# Substitutions in a minibinder against an AB hydrolase-1 domain-containing protein

The target is an AB hydrolase-1 domain-containing protein from Dermacoccaceae.

Target sequence, possibly one domain of the protein: MDRLPDEPARGPDRTLPYGPAADQVIDRYDGSGPGLVVLVHGGFWKPAYDREHLRPMAAALSDNGFEVSLVEYRRPESGRWPVISADIRAALAHLGGVPAVIVGHSAGGQLAVWSLHQPEGAGLVGAVSLAGCLDLRSADHDGLGAGAVRALFDGAPPSNADPIRLPPRQPVVAVHGDADLDVPIEISRHYAQRTGARLVEIPGADHWPLITPGTDAFDVTIDSIRTLFARS

Starting minibinder: MRERENASAEIRAFIFENRDEIGKFFYENPELEDLDESSFPLFREFLKDFSEEERKEFFAYLAQPRIYLANRYKRLLEARQ

Backbone model:
């Protein structure tokens, strides 16, 4: 089991459905400015891992002034990609095209960057990938997450789901610790080299500090988000 | 009683620092299951003062990067040819 931030954190101001299933919900955190962050959790797309470990990050973003929409999505035992992708698109449609920065951790980083290429993501002004799975073909080849990519697609990852194989439409900042064993930093390096995206490496960090409020790595996460709002 | 964060950080750091040796171990033993501290001398030395619960945490976490570590080691071997 992954170790998560264990500081107590306030809950969302409200939780709203974007569809009829229990997992088709968004946690909303009020903000005073500069804008909306859409936050997408990871867990290698597996049924067992939900949004709860990002609630401390969502609260911290709200304390920094951002309005936050922390997205939950269904994670079935089989046939995952059609369900997960439909839910991300439905969540974005629910937000109504409001300008936003989308931020994803781990598997959620793949979803966040992929969202820039969807019609429902037309309001997104950029993405921050936090240790994201941005090269699914390489992640599949290496068996990341104990074969999580193969399980996601019931086969090889298609090009239209793989961030490294999608031409960038909006700015992407990839943030990655160089001691990460869950998603190796080479994934973000290859993405940045191929696409020209900004890469911020965090020496000595593993998979978790960049979503953990109170760490130096989390300050980089905040700065990366602010940079995208400043450019928009 | 060990603090939860400290034990988890210690485990993650150990596996990262020894990723070449652990990768080699899994590359050479691809079918090995039911690991415990006696499976590999490096595990025995690191875990010798750990509680039963901490040892379970170690092996539960190790299962996730296992395939990647073996494949990484395989690529390191291939790059030297």
């Amino acid at each position: 089991m992954d170790r998560l931030p264990d500081e107590p954190a306030r809950g969302p101001d409200r939780t709203l459905p974007y569809g009829p299933a229990a997992d088709q919900v968004i946690d909303r955190y009020d903000g005073s400015g500069p804008g909306l962050v859409v936050l997408v959790h990871g867990g290698f797309w597996k049924p067992a891992y939900d949004r709860e470990h990002l609630r401390p990050m969502a609260a911290a973003l709200s304390d920094n002034g951002f309005e936050v929409s922390l997205v939950e999505y269904r994670r079935p035992e089989s046939g995952r990609w059609p369900v997960i992708s439909a839910d991300i698109r439905a969540a974005l449609a629910h937000l109504g095209g409001v300008p936003a920065v989308i931020v994803g951790h781990s598997a959620g980083g793949q979803l966040a960057v992929w969202s820039l290429h969807q019609p429902e993501g037309a309001g997104l002004v950029g993405a921050v990938s936090l240790a994201g799975c941005l090269d699914l073909r390489s992640a599949d080849h290496d068996g990341l997450g104990a074969g999580a990519v193969r399980a996601l697609f019931d086969g090889a990852p298609p090009s239209n789901a793989d961030p490294i194989r999608l031409p960038p439409r909006q700015p992407v900042v990839a943030v990655h610790g160089d001691a990460d064993l869950d998603v190796p930093i080479e994934i973000s390096r290859h993405y940045a080299q191929r696409t020209g995206a900004r890469l911020v490496e965090i020496p000595g960090a593993d998979h978790w500090p960049l979503i953990t409020p109170g760490t130096d790595a989390f300050d980089v996460t905040i700065d990366s988000i602010r940079t995208l709002f400043a450019r928009s | 009683m060990r603090e939860r964060e400290n034990a988890s950080a210690e485990i993650r750091a150990f596996i990262f620092e020894n990723r070449d040796e652990i990768g080699k171990f899994f590359y050479e033993n691809p079918e090995l299951e039911d690991l415990d501290e006696s499976s590999f001398p490096l595990f025995r030395e690191f875990l010798k003062d750990f509680s039963e619960e901490e040892r379970k945490e170690f092996f539960a976490y190790l299962a996730q990067p296992r395939i990647y570590l073996a494949n990484r080691y395989k690529r390191l071997l291939e790059a030297r040819q």

All structures here are computational predictions, and every effect is calculated from the modelled interface rather than measured.

## Step 1

Q: What does R12Y, in the binder's first helix, do to the starting design?

A: Predicted affinity decreases. Binder R12 forms a salt bridge with target D206 and lies against target W208, both loop residues. Tyrosine still touches D206 and adds a hydrogen bond to the backbone of target L181, but it has no positive charge and loses the W208 contact. The binder also shifts, rearranging contacts along its third helix. The new hydrogen bond apparently cannot make up for these losses, so the starting sequence remains the working design.

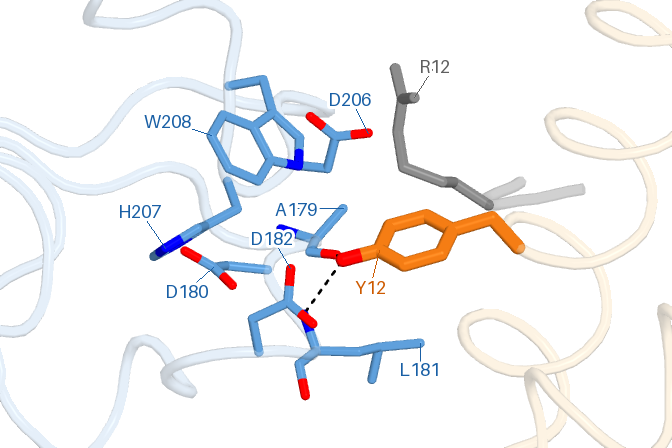
R12Y near target L181, D206 and W208, with the old side chain in gray, the new one in orange and target residues in blue. The close-ups each come from a single predicted structure, whose polar contacts are dashed; the text counts only contacts that most of the models share.

## Step 2

Q: How does the design respond to R4K+F16M, in the binder's opening loop and first helix?

A: The modelled interaction is about as strong as before. Binder R4 sits near the like-charged target R3, whereas lysine has no lasting contact with the target. Methionine covers target A179 and L181 as binder F16 does, suggesting that another hydrophobic side chain can serve there. The binder moves, and opposing effects of the two substitutions could cancel. Neither is kept.

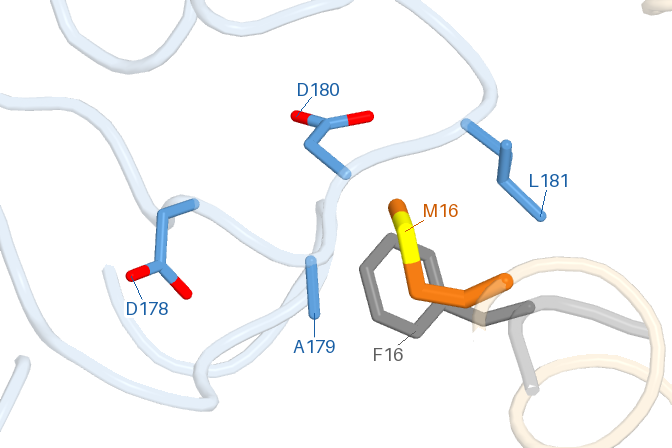
F16M beside target D178, A179, D180 and L181.

## Step 3

Q: What follows when I15S puts a small, polar residue in the first helix?

A: Predicted affinity is higher. Binder I15 rests against target L181, while serine only grazes it, and binder P65 in the third helix now meets that leucine. Giving up a hydrophobic contact usually has a cost, but here the smaller side chain may let L181 settle more comfortably between the two helices. I15S joins the working design.

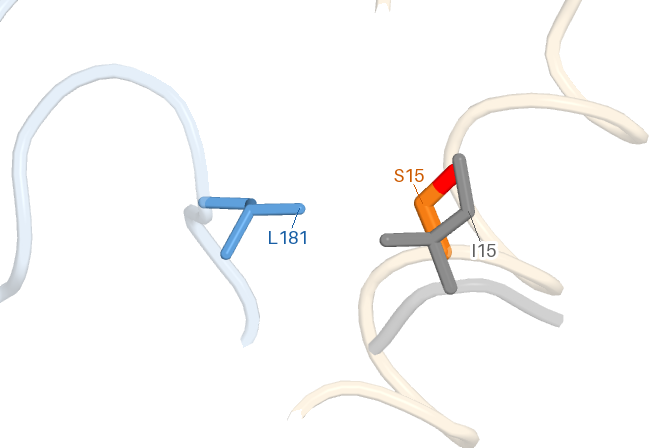
I15S next to target L181.

## Step 4

Q: What is the effect of R12E+Y68M, which alters the first and third helices together?

A: By the model, this variant is far less likely to bind. It cannot be placed reliably on the target, so its contacts are unknown. In the working design, binder R12 pairs with target D206, and binder Y68 lies against target D142, L144 and P184, with a backbone hydrogen bond to D142. Glutamate would plausibly repel D206, and methionine lacks the broad ring of tyrosine, but their shares of the loss cannot be separated. Both are discarded.

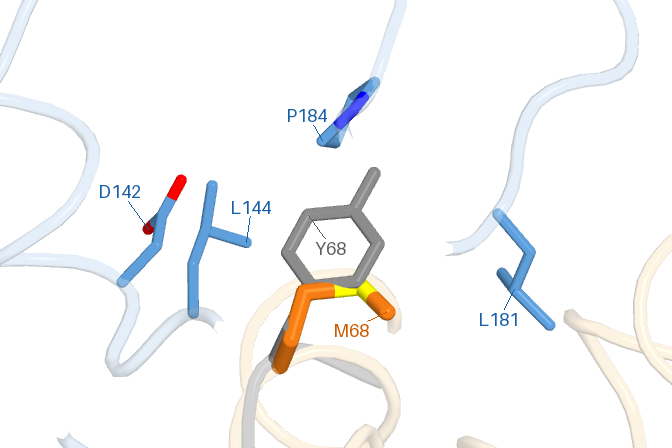
Y68M, with the variant overlaid on the earlier design's pose, near target D142, L144, L181 and P184.

## Step 5

Q: How does E53S+P65I, a pair in the third helix, compare with the working design?

A: The modelled interaction gets stronger. Binder position 53 has no persistent target contact with either side chain, and isoleucine at 65 touches target L181 as proline does. The binder shifts: its Y61 now leans on target D182 and its Q64 hydrogen-bonds to that aspartate. Meanwhile, binder E5 and N6 leave target W208, and E5 also leaves target Y49.

Replacing proline may make the helix more regular while offering L181 a larger hydrophobic partner, although neither substitution is tested alone. Both are carried forward alongside I15S.

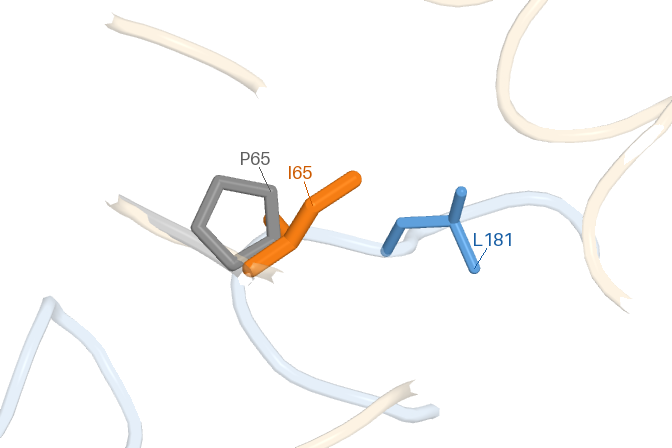
P65I beside target L181.

## Step 6

Q: What happens when F16R exchanges an aromatic ring in the first helix for a positive charge?

A: The substitution is predicted to weaken binding. Binder F16 covers target A179 and L181, but arginine retains only A179. Elsewhere, binder R19 loses target L181, R12 fits less closely against target D206, and Q64 loses its backbone hydrogen bond to target A146. A charged group probably suits this nonpolar patch less well than phenylalanine or the methionine of step 2. F16 stays.

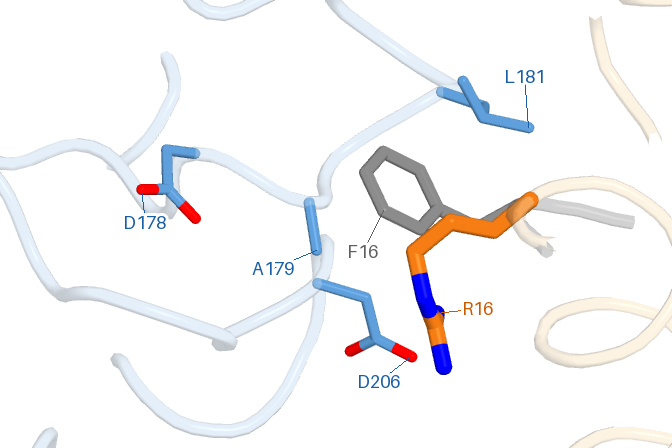
F16R among target D178, A179, L181 and D206.

## Step 7

Q: Where does R12M+Y68T leave predicted affinity?

A: It is much lower. Methionine at binder position 12 still touches target W208 but cannot form the salt bridge with D206. Threonine at 68 reaches target L181 and P184, giving up the tyrosine's contacts with D142 and L144. The binder shifts, and the salt bridge between its R75 and target D142 also disappears. Losing charge pairs on both helices could explain the size of the drop, though neither substitution can be blamed alone. The pair is dropped.

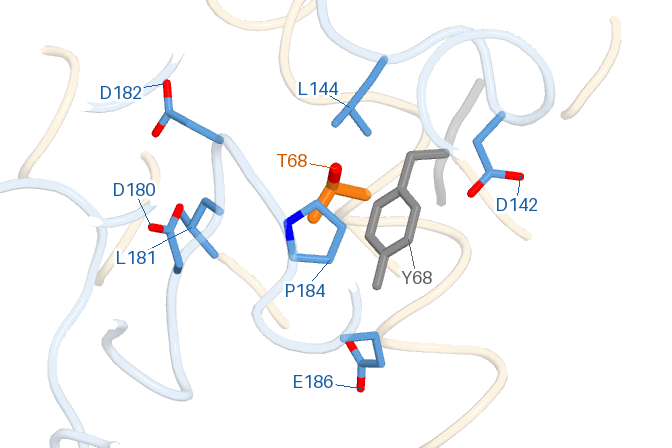
Y68T with nearby target residues including D142, L144, L181 and P184.

## Step 8

Q: What comes of Y61M+Q64Y, about one turn apart in the third helix?

A: The modelled interaction gets weaker. Binder Y61 and Q64 both hydrogen-bond to target D182, and neither replacement does. Methionine only brushes target L181. The new tyrosine lies against target K46 and G145, without the glutamine's contact with F44 or its backbone bond to A146. Depriving the D182 carboxylate of both partners is a likely cause. The working design is unchanged.

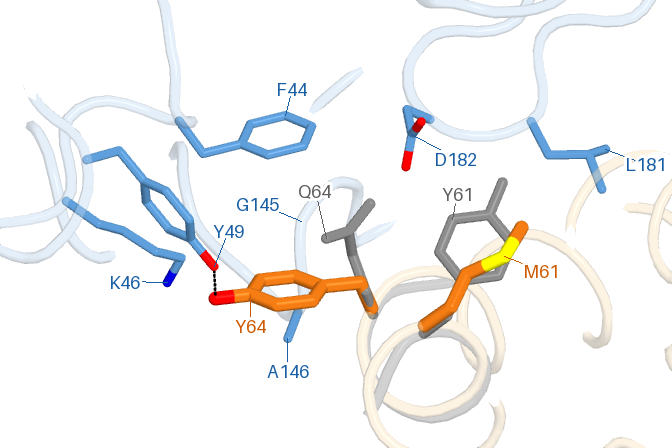
Y61M+Q64Y near target F44, K46, G145, A146 and D182.

## Step 9

Q: How does the design fare with Q64I alone?

A: Predicted affinity is essentially unchanged. Isoleucine keeps the backbone hydrogen bond to target A146 but loses the bond to D182 and the contacts with F44 and G145. In exchange, binder I67 reaches target A146, and binder N71 hydrogen-bonds to the backbone of target D142. The glutamine side chain thus seems replaceable while Y61 is present, perhaps because these new contacts compensate. Q64I is not adopted.

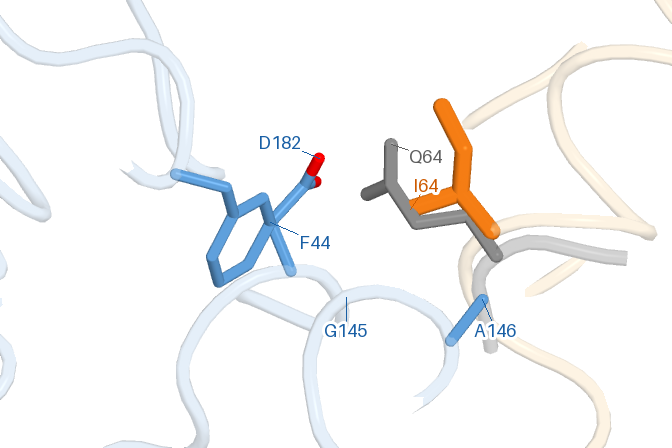
Q64I among target F44, G145, A146 and D182.

## Step 10

Q: What does S15V, a change to a branched hydrophobic residue in the first helix, bring about?

A: Predicted affinity decreases. Valine, like serine, makes only glancing contact with target L181, so the local contacts do not explain the result. The binder shifts, however, and its Y61 loses both its hydrogen bond and its packing with target D182. Taken with step 3, this suggests that valine and isoleucine at position 15 seat the binder less favorably than serine does. S15 is retained.

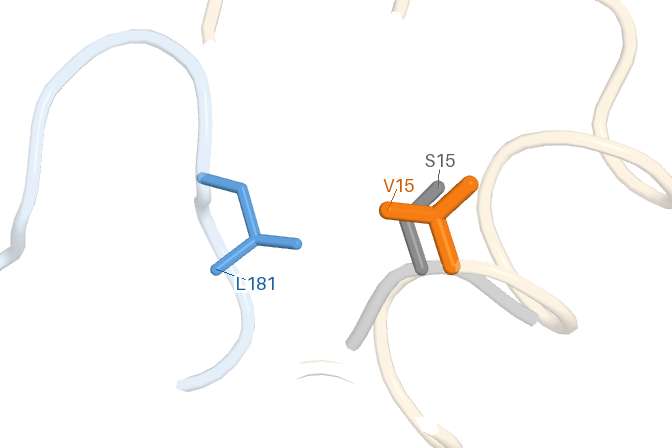
S15V next to target L181.

## Step 11

Q: What is the outcome of A79R, near the end of the third helix?

A: The model finds about the same binding strength. Neither alanine nor arginine at this binder position makes a sustained contact with the target. Although the target site is rich in aspartates, an added positive charge seems to offer little without a partner in reach. The working design keeps A79.

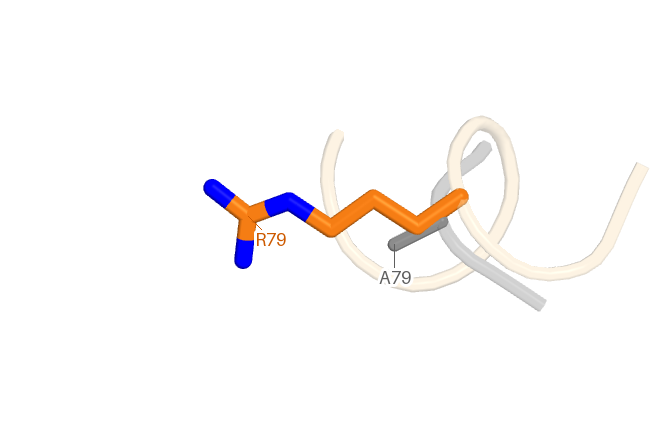
A79R, with no target residue close enough to be drawn.

## Step 12

Q: How does Y61E, in the third helix, affect the modelled interaction?

A: It gets weaker. Binder Y61 rests against target D182 and hydrogen-bonds to it, whereas glutamate finds no stable partner and may be repelled by the aspartate. Binder Q64 also loses target F44 and G145, and gains such as its hydrogen bond to target K46 do not make up the difference. This single substitution supports the idea that losing Y61 matters in step 8. The tyrosine stays.

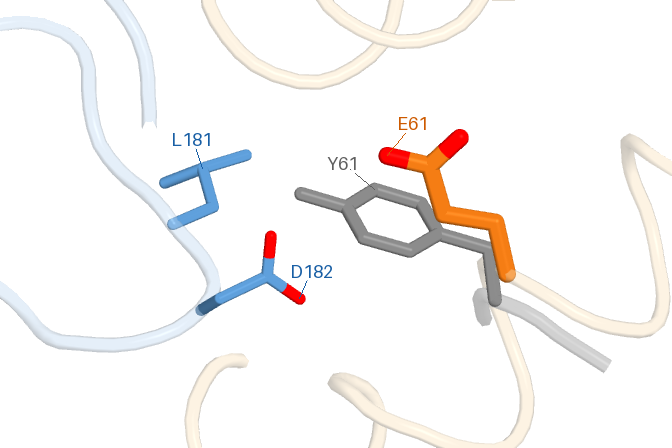
Y61E beside target L181 and D182.

## Step 13

Q: What results from N71L, which swaps an amide in the third helix for a nonpolar side chain of similar size?

A: Predicted affinity falls sharply. Binder N71 only skims target H141 and D142, while leucine contacts target V220 and D223, outside the usual site. Binder R19 also loses target L181, and Q64 loses target F44. The leucine may favor a different, poorer placement, so even a lightly engaged polar residue can matter at an interface edge. N71L is set aside.

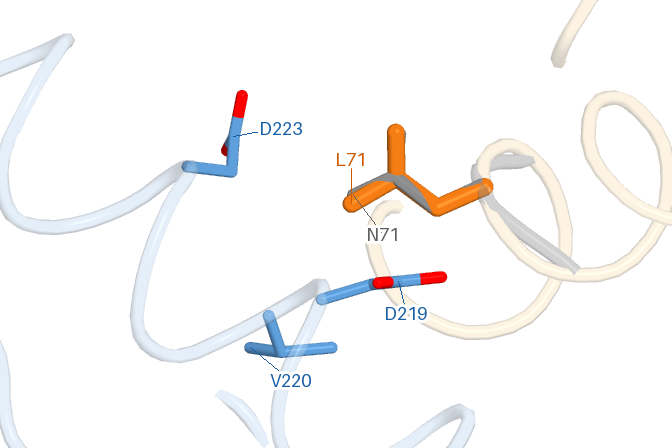
N71L, with the old binder overlaid on the new pose, near target D219, V220 and D223.

## Step 14

Q: What does the model make of R12W+A63V, in the first and third helices?

A: The pair is predicted to weaken binding greatly. No dependable arrangement of the complex emerges, so only the old contacts can be read. Tryptophan cannot reproduce the salt bridge from binder R12 to target D206. Valine adds bulk where binder A63 just reaches target A146, and is also less suited to a helix. Either could contribute, though the result fits the other replacements of R12. Neither is kept.

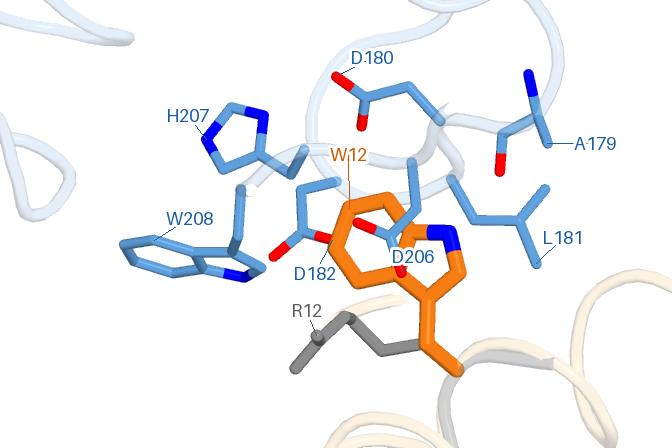
R12W, with the variant overlaid on the earlier design's pose, near target L181, D206, H207 and W208.

## Step 15

Q: What changes when F16Y adds a hydroxyl to this ring in the first helix?

A: Predicted affinity holds roughly steady. Tyrosine covers target A179 and L181 just as phenylalanine does, and its hydroxyl gains no hydrogen bond to the target. Together with the methionine and arginine variants, this suggests that binder position 16 mainly needs an uncharged side chain with ample hydrophobic surface. The working design continues with F16.

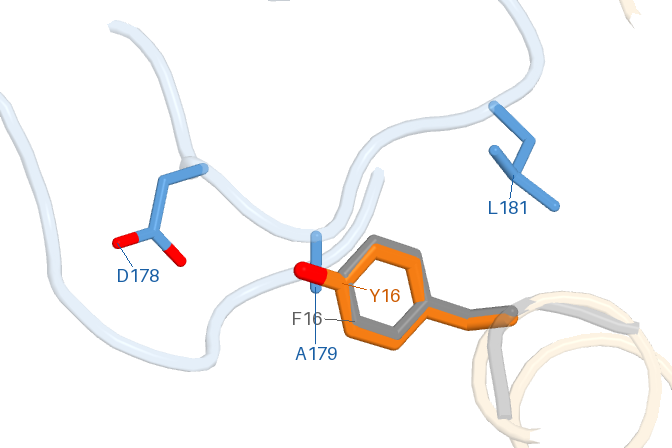
F16Y beside target D178, A179 and L181.

## Step 16

Q: How does I67N, a nonpolar-to-polar substitution in the third helix, turn out?

A: By the model, the variant is about equally likely to bind. Binder I67 sits against target D142 and G143, which asparagine scarcely reaches, and binder R19 loses its contact with target L181. The isoleucine's packing on this aspartate and glycine seems to contribute little, perhaps because they offer little hydrophobic surface. I67N is not carried forward.

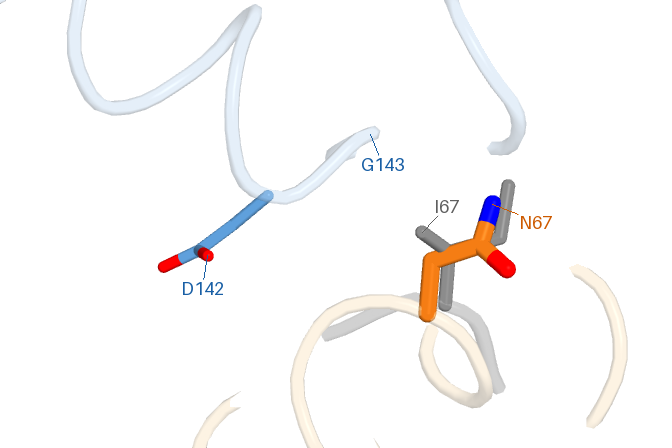
I67N next to target D142 and G143.

## Step 17

Q: What is the consequence of R19F, in the first helix?

A: The modelled interaction gets far weaker. Binder R19 lies against target L181, and although phenylalanine might seem a natural partner for leucine, the variant has no reliably predicted position on the target. The old contact does not explain this, since step 16 loses it at no clear cost. The arginine's charge or flexibility may matter near this acidic loop, or the rigid ring may not fit. R19 stays.

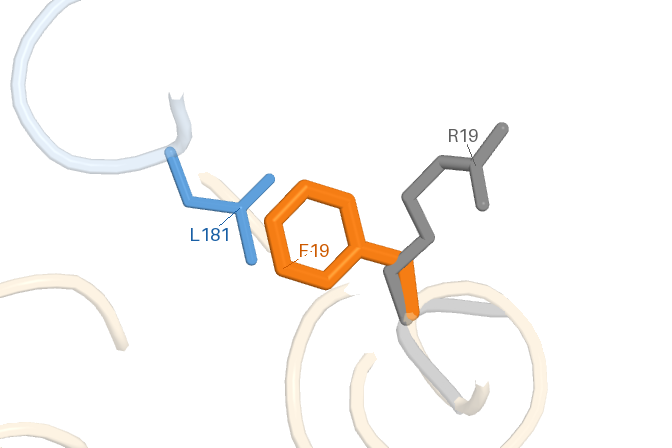
R19F, with the variant overlaid on the earlier design's pose, beside target L181.

## The final design and what the target favors

The best design overall is the working design from step 5, carrying I15S+E53S+P65I. Its predicted affinity is much higher than that of the starting design, and its interface is modelled with confidence.

Final sequence: MRERENASAEIRAFSFENRDEIGKFFYENPELEDLDESSFPLFREFLKDFSESERKEFFAYLAQIRIYLANRYKRLLEARQ

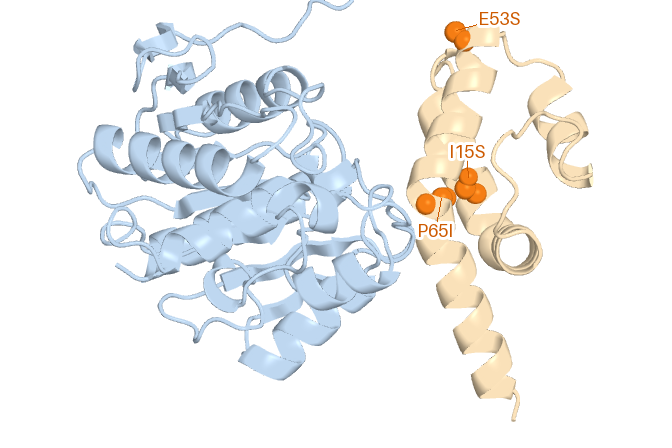
The whole final complex, with the target in pale blue, the binder in pale orange and the side chains changed by I15S+E53S+P65I as orange spheres.

The predictions favor a binder that surrounds target L181 with nonpolar surface and supplies partners for the nearby aspartates. On the binder's first helix, that means arginine at 12 for target D206 and W208, a small serine at 15, an uncharged hydrophobic or aromatic residue at 16 for target A179 and L181, and arginine retained at 19.

On the third helix, they favor tyrosine at 61 to hydrogen-bond with target D182, and isoleucine at 65 against L181, a choice tested only together with serine at 53. Binder Y68 spans target D142, L144 and P184, and binder R75 pairs with D142, though neither is changed on its own. Positions 64, 67 and 79 each tolerate the single substitution tried.

The changes to avoid, by the model, are replacing R12, putting a branched hydrophobic residue at 15, and introducing arginine at 16 or glutamate at 61. Added hydrophobicity also calls for care, as phenylalanine at 19 and leucine at 71 each bring a large loss in predicted affinity.